Designing a minibinder against an archaeal PIN domain protein

A lone phenylalanine sits in an arginine-rich helix of the target, a PIN domain-containing protein from Candidatus Methanosuratincola. That helix, a short neighbouring one and the adjoining loops form the site for an 80-residue minibinder. All structures and effects described here come from computation, and none has been confirmed by experiment.

Target sequence: MALSSDSRRLVILDTNILIYSASKPFNLESEMRQIGFTQIVVPSFVLDELQCIGRGADKRGRFARLAIRIAQGFIRLDAHVEGSDVDEKILRLAKEKRCAVATADSALRRRLISDGIRVLLLKDRRIIDATE

Starting binder sequence: QRRNRSNRSRIRYIIQILRRLLKSSGANSPVARIARKFIRKLEASDGNYTEAFYEFLEKYGDKLSDEELDLLFDIFLALL

Modelled complex:
Amino acid sequence: MALSSDSRRLVILDTNILIYSASKPFNLESEMRQIGFTQIVVPSFVLDELQCIGRGADKRGRFARLAIRIAQGFIRLDAHVEGSDVDEKILRLAKEKRCAVATADSALRRRLISDGIRVLLLKDRRIIDATE
Amino acid sequence: QRRNRSNRSRIRYIIQILRRLLKSSGANSPVARIARKFIRKLEASDGNYTEAFYEFLEKYGDKLSDEELDLLFDIFLALL
Repeated sequence: MALSSDSRRLVILDTNILIYSASKPFNLESEMRQIGFTQIVVPSFVLDELQCIGRGADKRGRFARLAIRIAQGFIRLDAHVEGSDVDEKILRLAKEKRCAVATADSALRRRLISDGIRVLLLKDRRIIDATE
Repeated sequence: QRRNRSNRSRIRYIIQILRRLLKSSGANSPVARIARKFIRKLEASDGNYTEAFYEFLEKYGDKLSDEELDLLFDIFLALL
């Protein structure tokens, strides 16, 4: 059965890495593929948060709207996961899928690493594996 | 790279629309001046409008008003 190897090629994107990737001359899909991720997933609750931020008239709102457009090129997952906030939902979804998470949030990174979840970071316009 | 020819046609079309809009508004407004600067960047880009957008944003982004930024982002979204 190849299901576990498929989940090792699967990455969940959080909200802040999508906004960050939209703020830079950065091809998130290309970078993920170069390090072996072929299934790039945006959960429905992340899209909901982006839409909320995207209502803003500020700079972050502008990049959030751009991030929504970029996210159209990724796999959308209608995810109904219990959690008090988006970070908790990402944690539970990553455990359920046994997959990696890409984030720019240090607090979420620390929680993910402590739970044994593989974490990818954006650093200097590159994706790096923070669990190594 | 092979798509730059198609992108150049899209850029020309968007620029044509923008120039018509700029004629109907104040030609020396700060928004019109930023639009003309970005149009020149797009014309020089040889179809690489993504690079042109982010280079322009890096150079001018922190100096632009909300109205100027909204225009810049609207142009980029129309090209995507």

Each round makes a replacement in the binder and compares the result with the baseline, the best design so far. A replacement is carried forward only if it beats that baseline.

Round 1. Problem: What does Tyr54Ala, in the binder's third helix, do to the complex? Solution: It is predicted to destabilize the complex greatly. The tyrosine lies against target Ala22, Ser23, Lys24 and Pro25 and hydrogen-bonds to the Ala22 backbone. With alanine, no reliable binding pose emerges, probably because a methyl group can neither cover that stretch nor supply the bond.

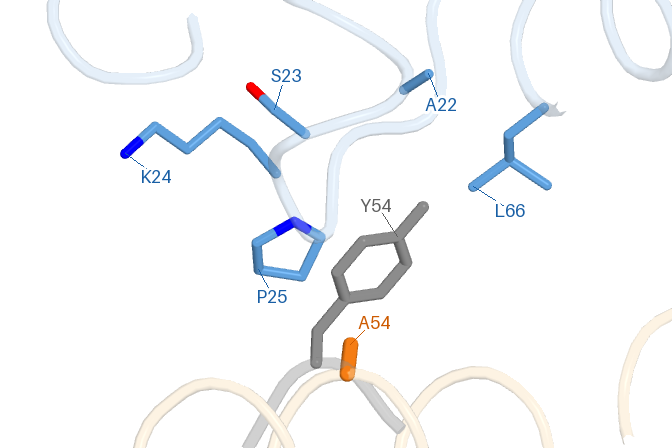
Tyr54Ala is overlaid on the baseline pose near target Ala22 to Pro25, with the old side chain gray, the new one orange and target residues blue. These views use one predicted model apiece and draw its polar contacts as dashes; some don't hold up in repeat predictions, and the text doesn't count them.

Round 2. Problem: How does Phe76Tyr, in the fourth helix, affect binding? Solution: It is predicted to impair binding. The phenylalanine rests on target Leu66, whereas the tyrosine variant cannot be placed with confidence. The only addition is a hydroxyl, which may be costly to shield from water beside a nonpolar leucine.

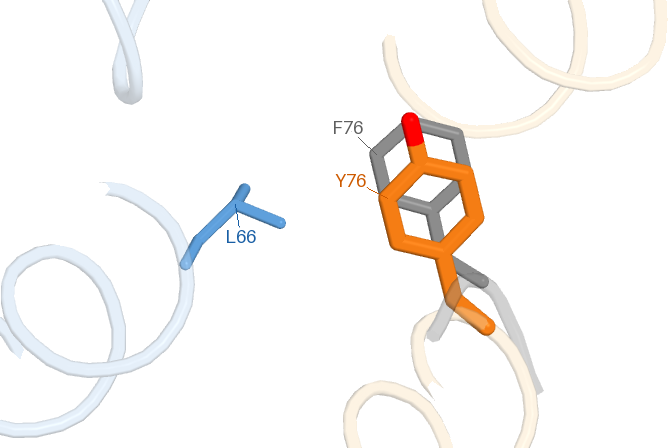
Phe76Tyr is overlaid on the baseline pose beside target Leu66.

Round 3. Problem: What follows from Phe73Ala, one turn earlier in the same helix? Solution: Binding is predicted to diminish sharply. The ring touches target Arg62, Phe63 and Leu66, at the middle of the site. Alanine gives no dependable pose, and it likely leaves a hollow where the ring bridged these side chains.

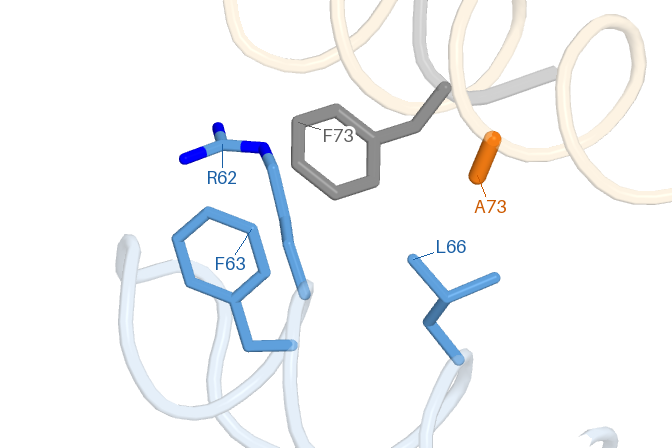
Phe73Ala is overlaid on the baseline pose among target Arg62, Phe63 and Leu66.

Round 4. Problem: How does the design fare with Leu57Arg in the third helix? Solution: This replacement is predicted to impair binding severely. The leucine nestles against target Phe63, and with arginine the docking becomes uncertain. A long, charged side chain presumably fits this nonpolar contact poorly, and the positive charges around the site may add repulsion.

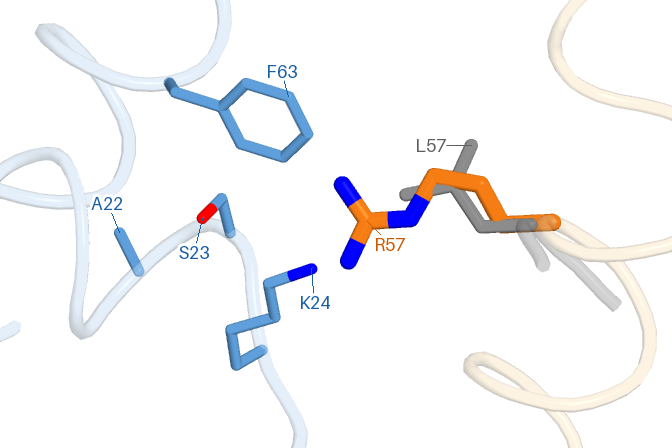
Leu57Arg is overlaid on the baseline pose near target Phe63 and Ala22 to Lys24.

Round 5. Problem: What is the effect of Phe73Leu? Solution: The complex is predicted to be strongly destabilized. Leucine keeps the position hydrophobic, yet no trustworthy arrangement replaces the ring's contacts with target Arg62, Phe63 and Leu66. This suggests that the size and flat face of phenylalanine matter as well as its greasiness.

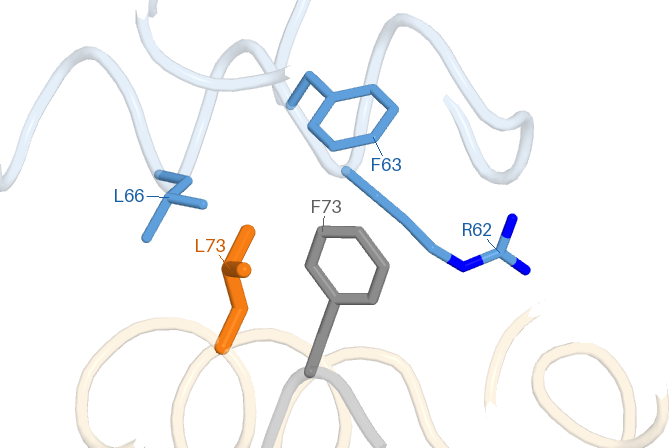
Phe73Leu is overlaid on the baseline pose among target Arg62, Phe63 and Leu66.

Round 6. Problem: What happens with Leu69Ala in the fourth helix? Solution: It is predicted to boost binding, and Ala69 enters the baseline. Both leucine and alanine lie against target Arg62, so the contacts alone do not explain the gain. The smaller residue may give the arginine more room, and alanine also suits a helix well.

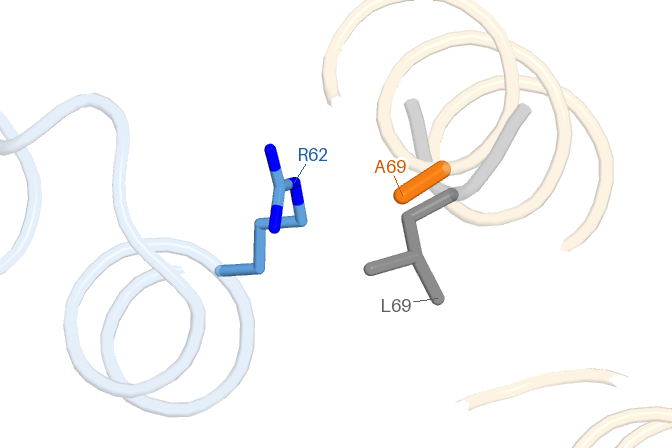
Leu69Ala is shown next to target Arg62.

Round 7. Problem: How does Leu57Val change the picture? Solution: Binding is predicted to diminish greatly. Leucine reaches target Phe63, but the valine variant has no well-defined pose. Valine is shorter and branches close to the backbone, so it may fall short of the ring while also sitting less comfortably in the helix.

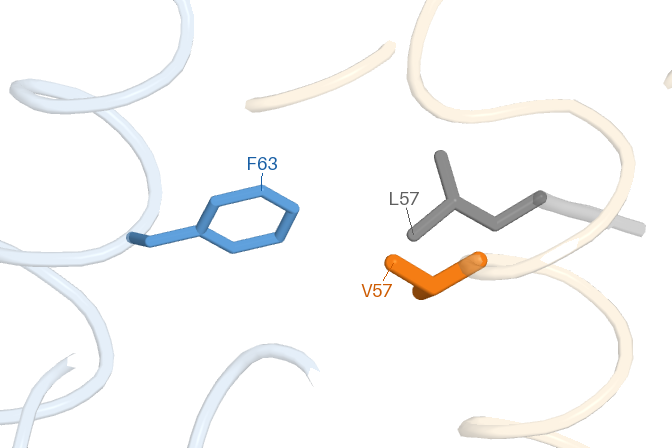
Leu57Val is shown next to target Phe63.

Round 8. Problem: What does Phe76Lys do? Solution: It is predicted to destabilize the complex severely. The ring's contact with target Leu66 gives way to an uncertain placement of the binder. Lysine removes the aromatic surface and brings a positive charge to an already basic site. Together with the tyrosine result, this points to a position that prefers a wholly nonpolar side chain.

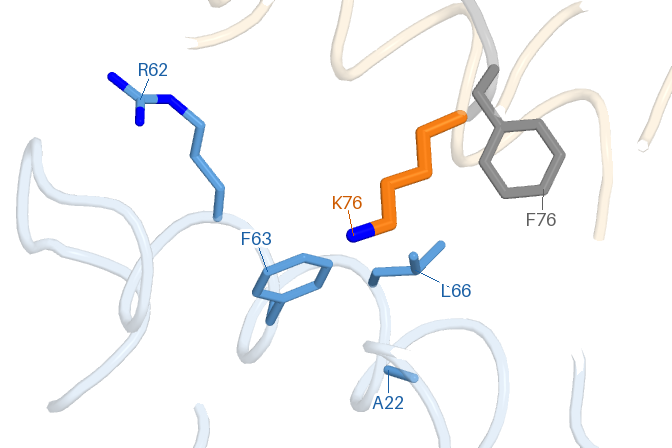
Phe76Lys is overlaid on the baseline pose near target Ala22, Arg62, Phe63 and Leu66.

Round 9. Problem: How does the complex respond to Tyr54Leu? Solution: Binding is predicted to be badly impaired. Tyrosine spans target Ala22 to Pro25, while leucine yields no convincing pose. Leucine restores some of the bulk that alanine lacks, but it has neither a ring nor a hydrogen-bonding side chain, so hydrophobic bulk alone appears insufficient.

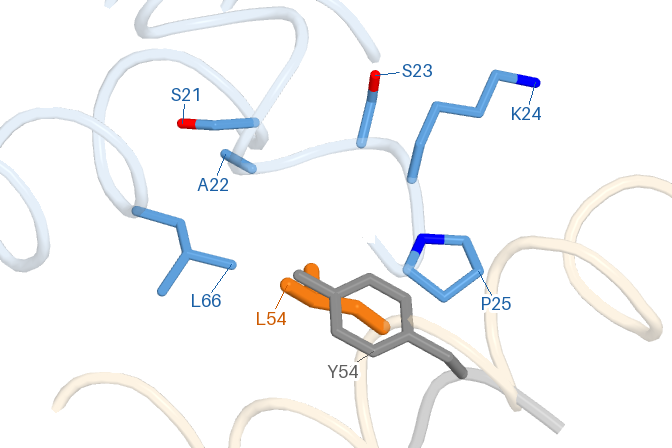
Leu replaces Tyr54 in this view of Tyr54Leu beside target Ser21 to Pro25 and Leu66.

Round 10. Problem: What comes of Tyr54His? Solution: It is predicted to diminish binding steeply. Histidine is aromatic and can form hydrogen bonds, yet the binder again lacks a reliable pose. Its smaller ring probably cannot both cover target Ala22 to Pro25 and reach the Ala22 backbone as tyrosine does.

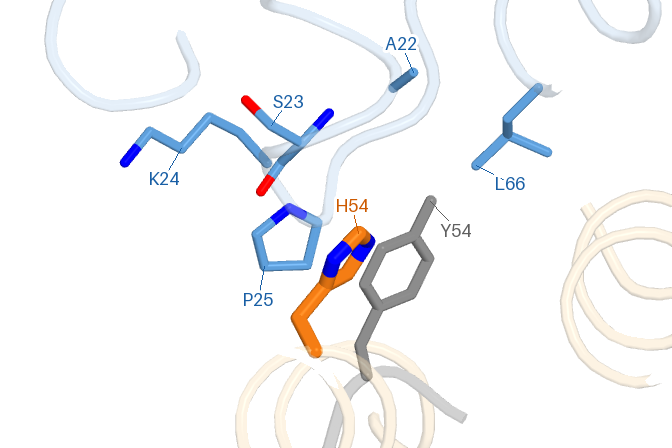
Tyr54His is shown beside target Ala22 to Pro25 and Leu66.

Round 11. Problem: What is the outcome of Phe53Tyr in the third helix? Solution: The complex is predicted to be greatly destabilized. This phenylalanine leans on target Leu66, and with tyrosine the binder's position is unresolved. As at binder position 76, the hydroxyl may lack room or a polar partner, although it could also disturb the binder's own packing.

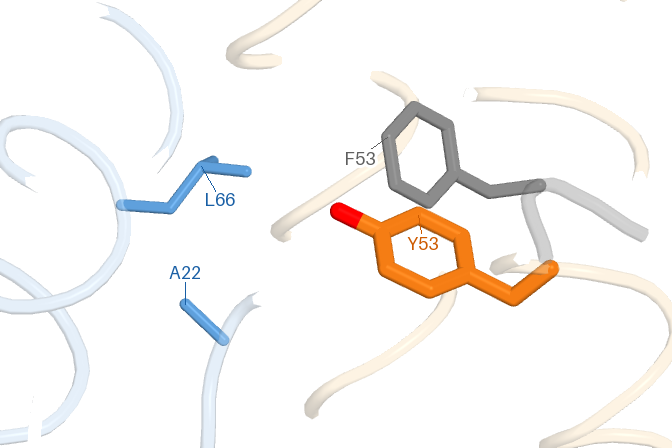
Phe53Tyr is shown near target Ala22 and Leu66.

Round 12. Problem: How does Leu80Gln, at the binder's C-terminus, affect binding? Solution: It is predicted to impair binding heavily. The leucine lies along target Arg69, and the glutamine variant finds no secure pose. An arginine has a hydrocarbon stem beneath its charged tip, and leucine probably covers that stem better than a polar amide can.

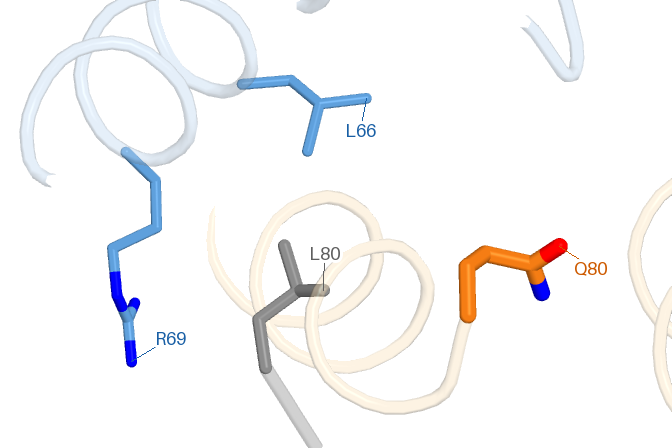
Leu80Gln is overlaid on the baseline pose near target Leu66 and Arg69.

Round 13. Problem: What does Leu77Ile bring to the fourth helix? Solution: It is predicted to stabilize the complex, and Ile77 joins Ala69 in the baseline. Isoleucine keeps leucine's contacts with target Leu66 and Arg69. The backbone hydrogen bond to target Arg69 passes from binder position 77 to Leu80, and binder Asp70 gains a salt bridge with target Arg65. The different branching may let the end of the helix settle more snugly.

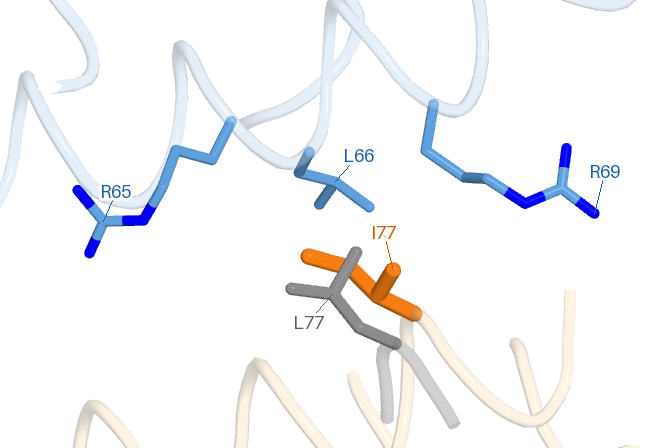
Leu77Ile is shown among target Arg65, Leu66 and Arg69.

Round 14. Problem: How does the design fare with Phe73Tyr? Solution: Binding is predicted to diminish drastically. The ring is retained, but its contacts with target Arg62, Phe63 and Leu66 give way to an unreliable pose. Since alanine and leucine also fare poorly, the space seems closely matched to phenylalanine, with little allowance for an added hydroxyl.

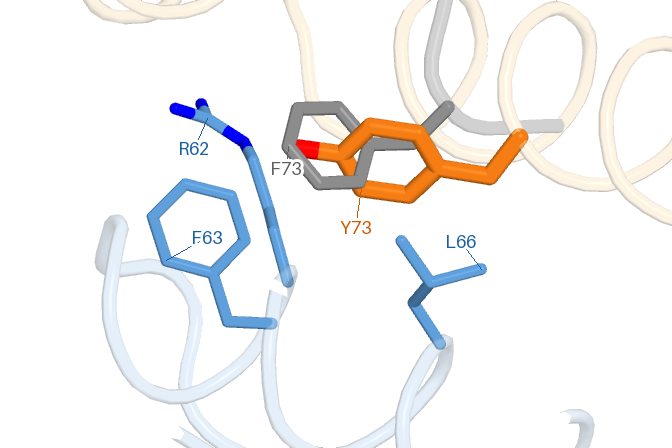
Phe73Tyr is shown among target Arg62, Phe63 and Leu66.

Round 15. Problem: What is the effect of Asp70Asn in the fourth helix? Solution: It is predicted to improve binding, so Asn70 is carried forward. Aspartate forms salt bridges with target Arg62 and Arg65. Asparagine hydrogen-bonds to both arginines and adds a bond to the backbone of target Ala57. An amide can donate as well as accept hydrogen bonds, and that extra link plausibly outweighs the lost charge.

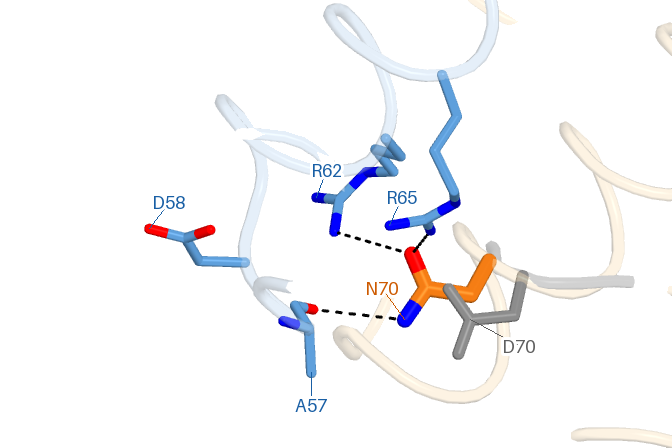
Asp70Asn is shown near target Ala57, Asp58, Arg62 and Arg65.

Round 16. Problem: What follows from Phe73Met? Solution: It is predicted to destabilize the complex greatly. Methionine still touches target Arg62, Phe63 and Leu66. Binder Asn70 also comes to rest on target Arg62, and binder Asp74 gains a salt bridge with target Arg65. However, binder Tyr54 loses a hydrogen bond that the baseline makes to the backbone of target Lys24. A flexible chain may reach the same neighbours without seating the binder as firmly as a rigid ring.

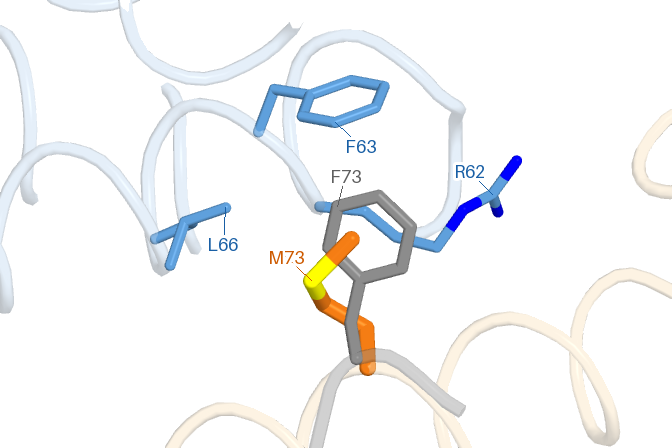
Phe73Met is shown among target Arg62, Phe63 and Leu66.

Round 17. Problem: How does the complex respond to Leu57Met? Solution: Binding is predicted to be severely impaired. Leucine's contact with target Phe63 disappears, and methionine finds no consistent partner on the target. Binder Tyr54 again loses its bond to the target Lys24 backbone. Salt bridges form from binder Asp62 to target Lys59 and from binder Asp74 to target Arg65, but they do not compensate. Taken with arginine and valine, this suggests that leucine's particular shape matters here.

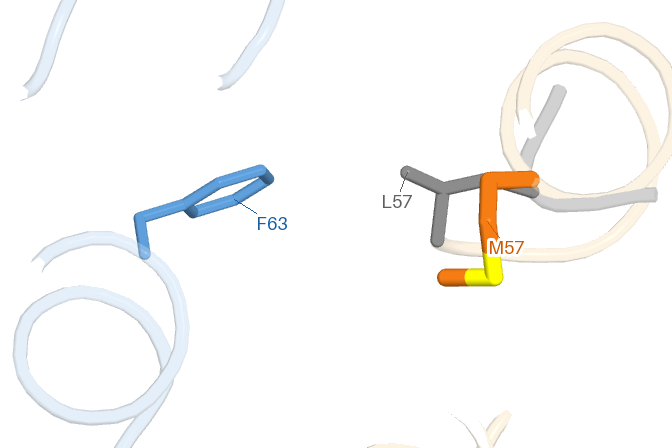
Leu57Met is shown next to target Phe63.

The best design overall carries Leu69Ala + Leu77Ile + Asp70Asn. It is predicted to bind far better than the starting design, and its interface is modelled with confidence.

Final binder sequence: QRRNRSNRSRIRYIIQILRRLLKSSGANSPVARIARKFIRKLEASDGNYTEAFYEFLEKYGDKLSDEEANLLFDIFIALL

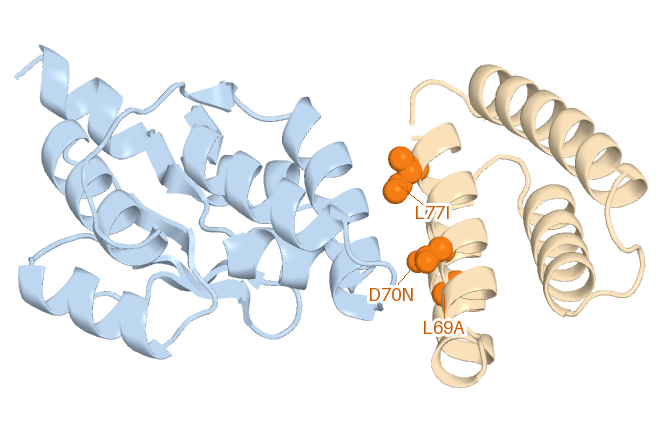
The whole final complex is shown with the target pale blue, the binder pale orange and the side chains that differ from the start as orange spheres.

What does this target want from a binder? The predictions favor closely fitted nonpolar side chains over target Phe63 and Leu66: phenylalanine at binder positions 73 and 76, leucine at 57 and isoleucine at 77. They also favor keeping binder Phe53 rather than tyrosine, although it makes no direct contact in the final model. At binder position 54 they favor tyrosine, which covers target Ala22 to Pro25 and hydrogen-bonds to the backbone of Ala22 and Lys24.

Around the target's arginines, the predictions favor a small alanine at binder position 69, an asparagine at 70 that links target Arg62 and Arg65 to the Ala57 backbone, and a leucine at 80 along target Arg69. Binder Asp66 also forms a salt bridge with target Arg62, though no replacement tests its importance.

The predictions disfavor hydroxyls on the three phenylalanines, positive charge at binder positions 57 and 76, a polar amide at 80, and smaller or more flexible stand-ins at 54, 57 and 73. On this basic surface, they appear to reward close fit and well-placed hydrogen bonds more than extra salt bridges.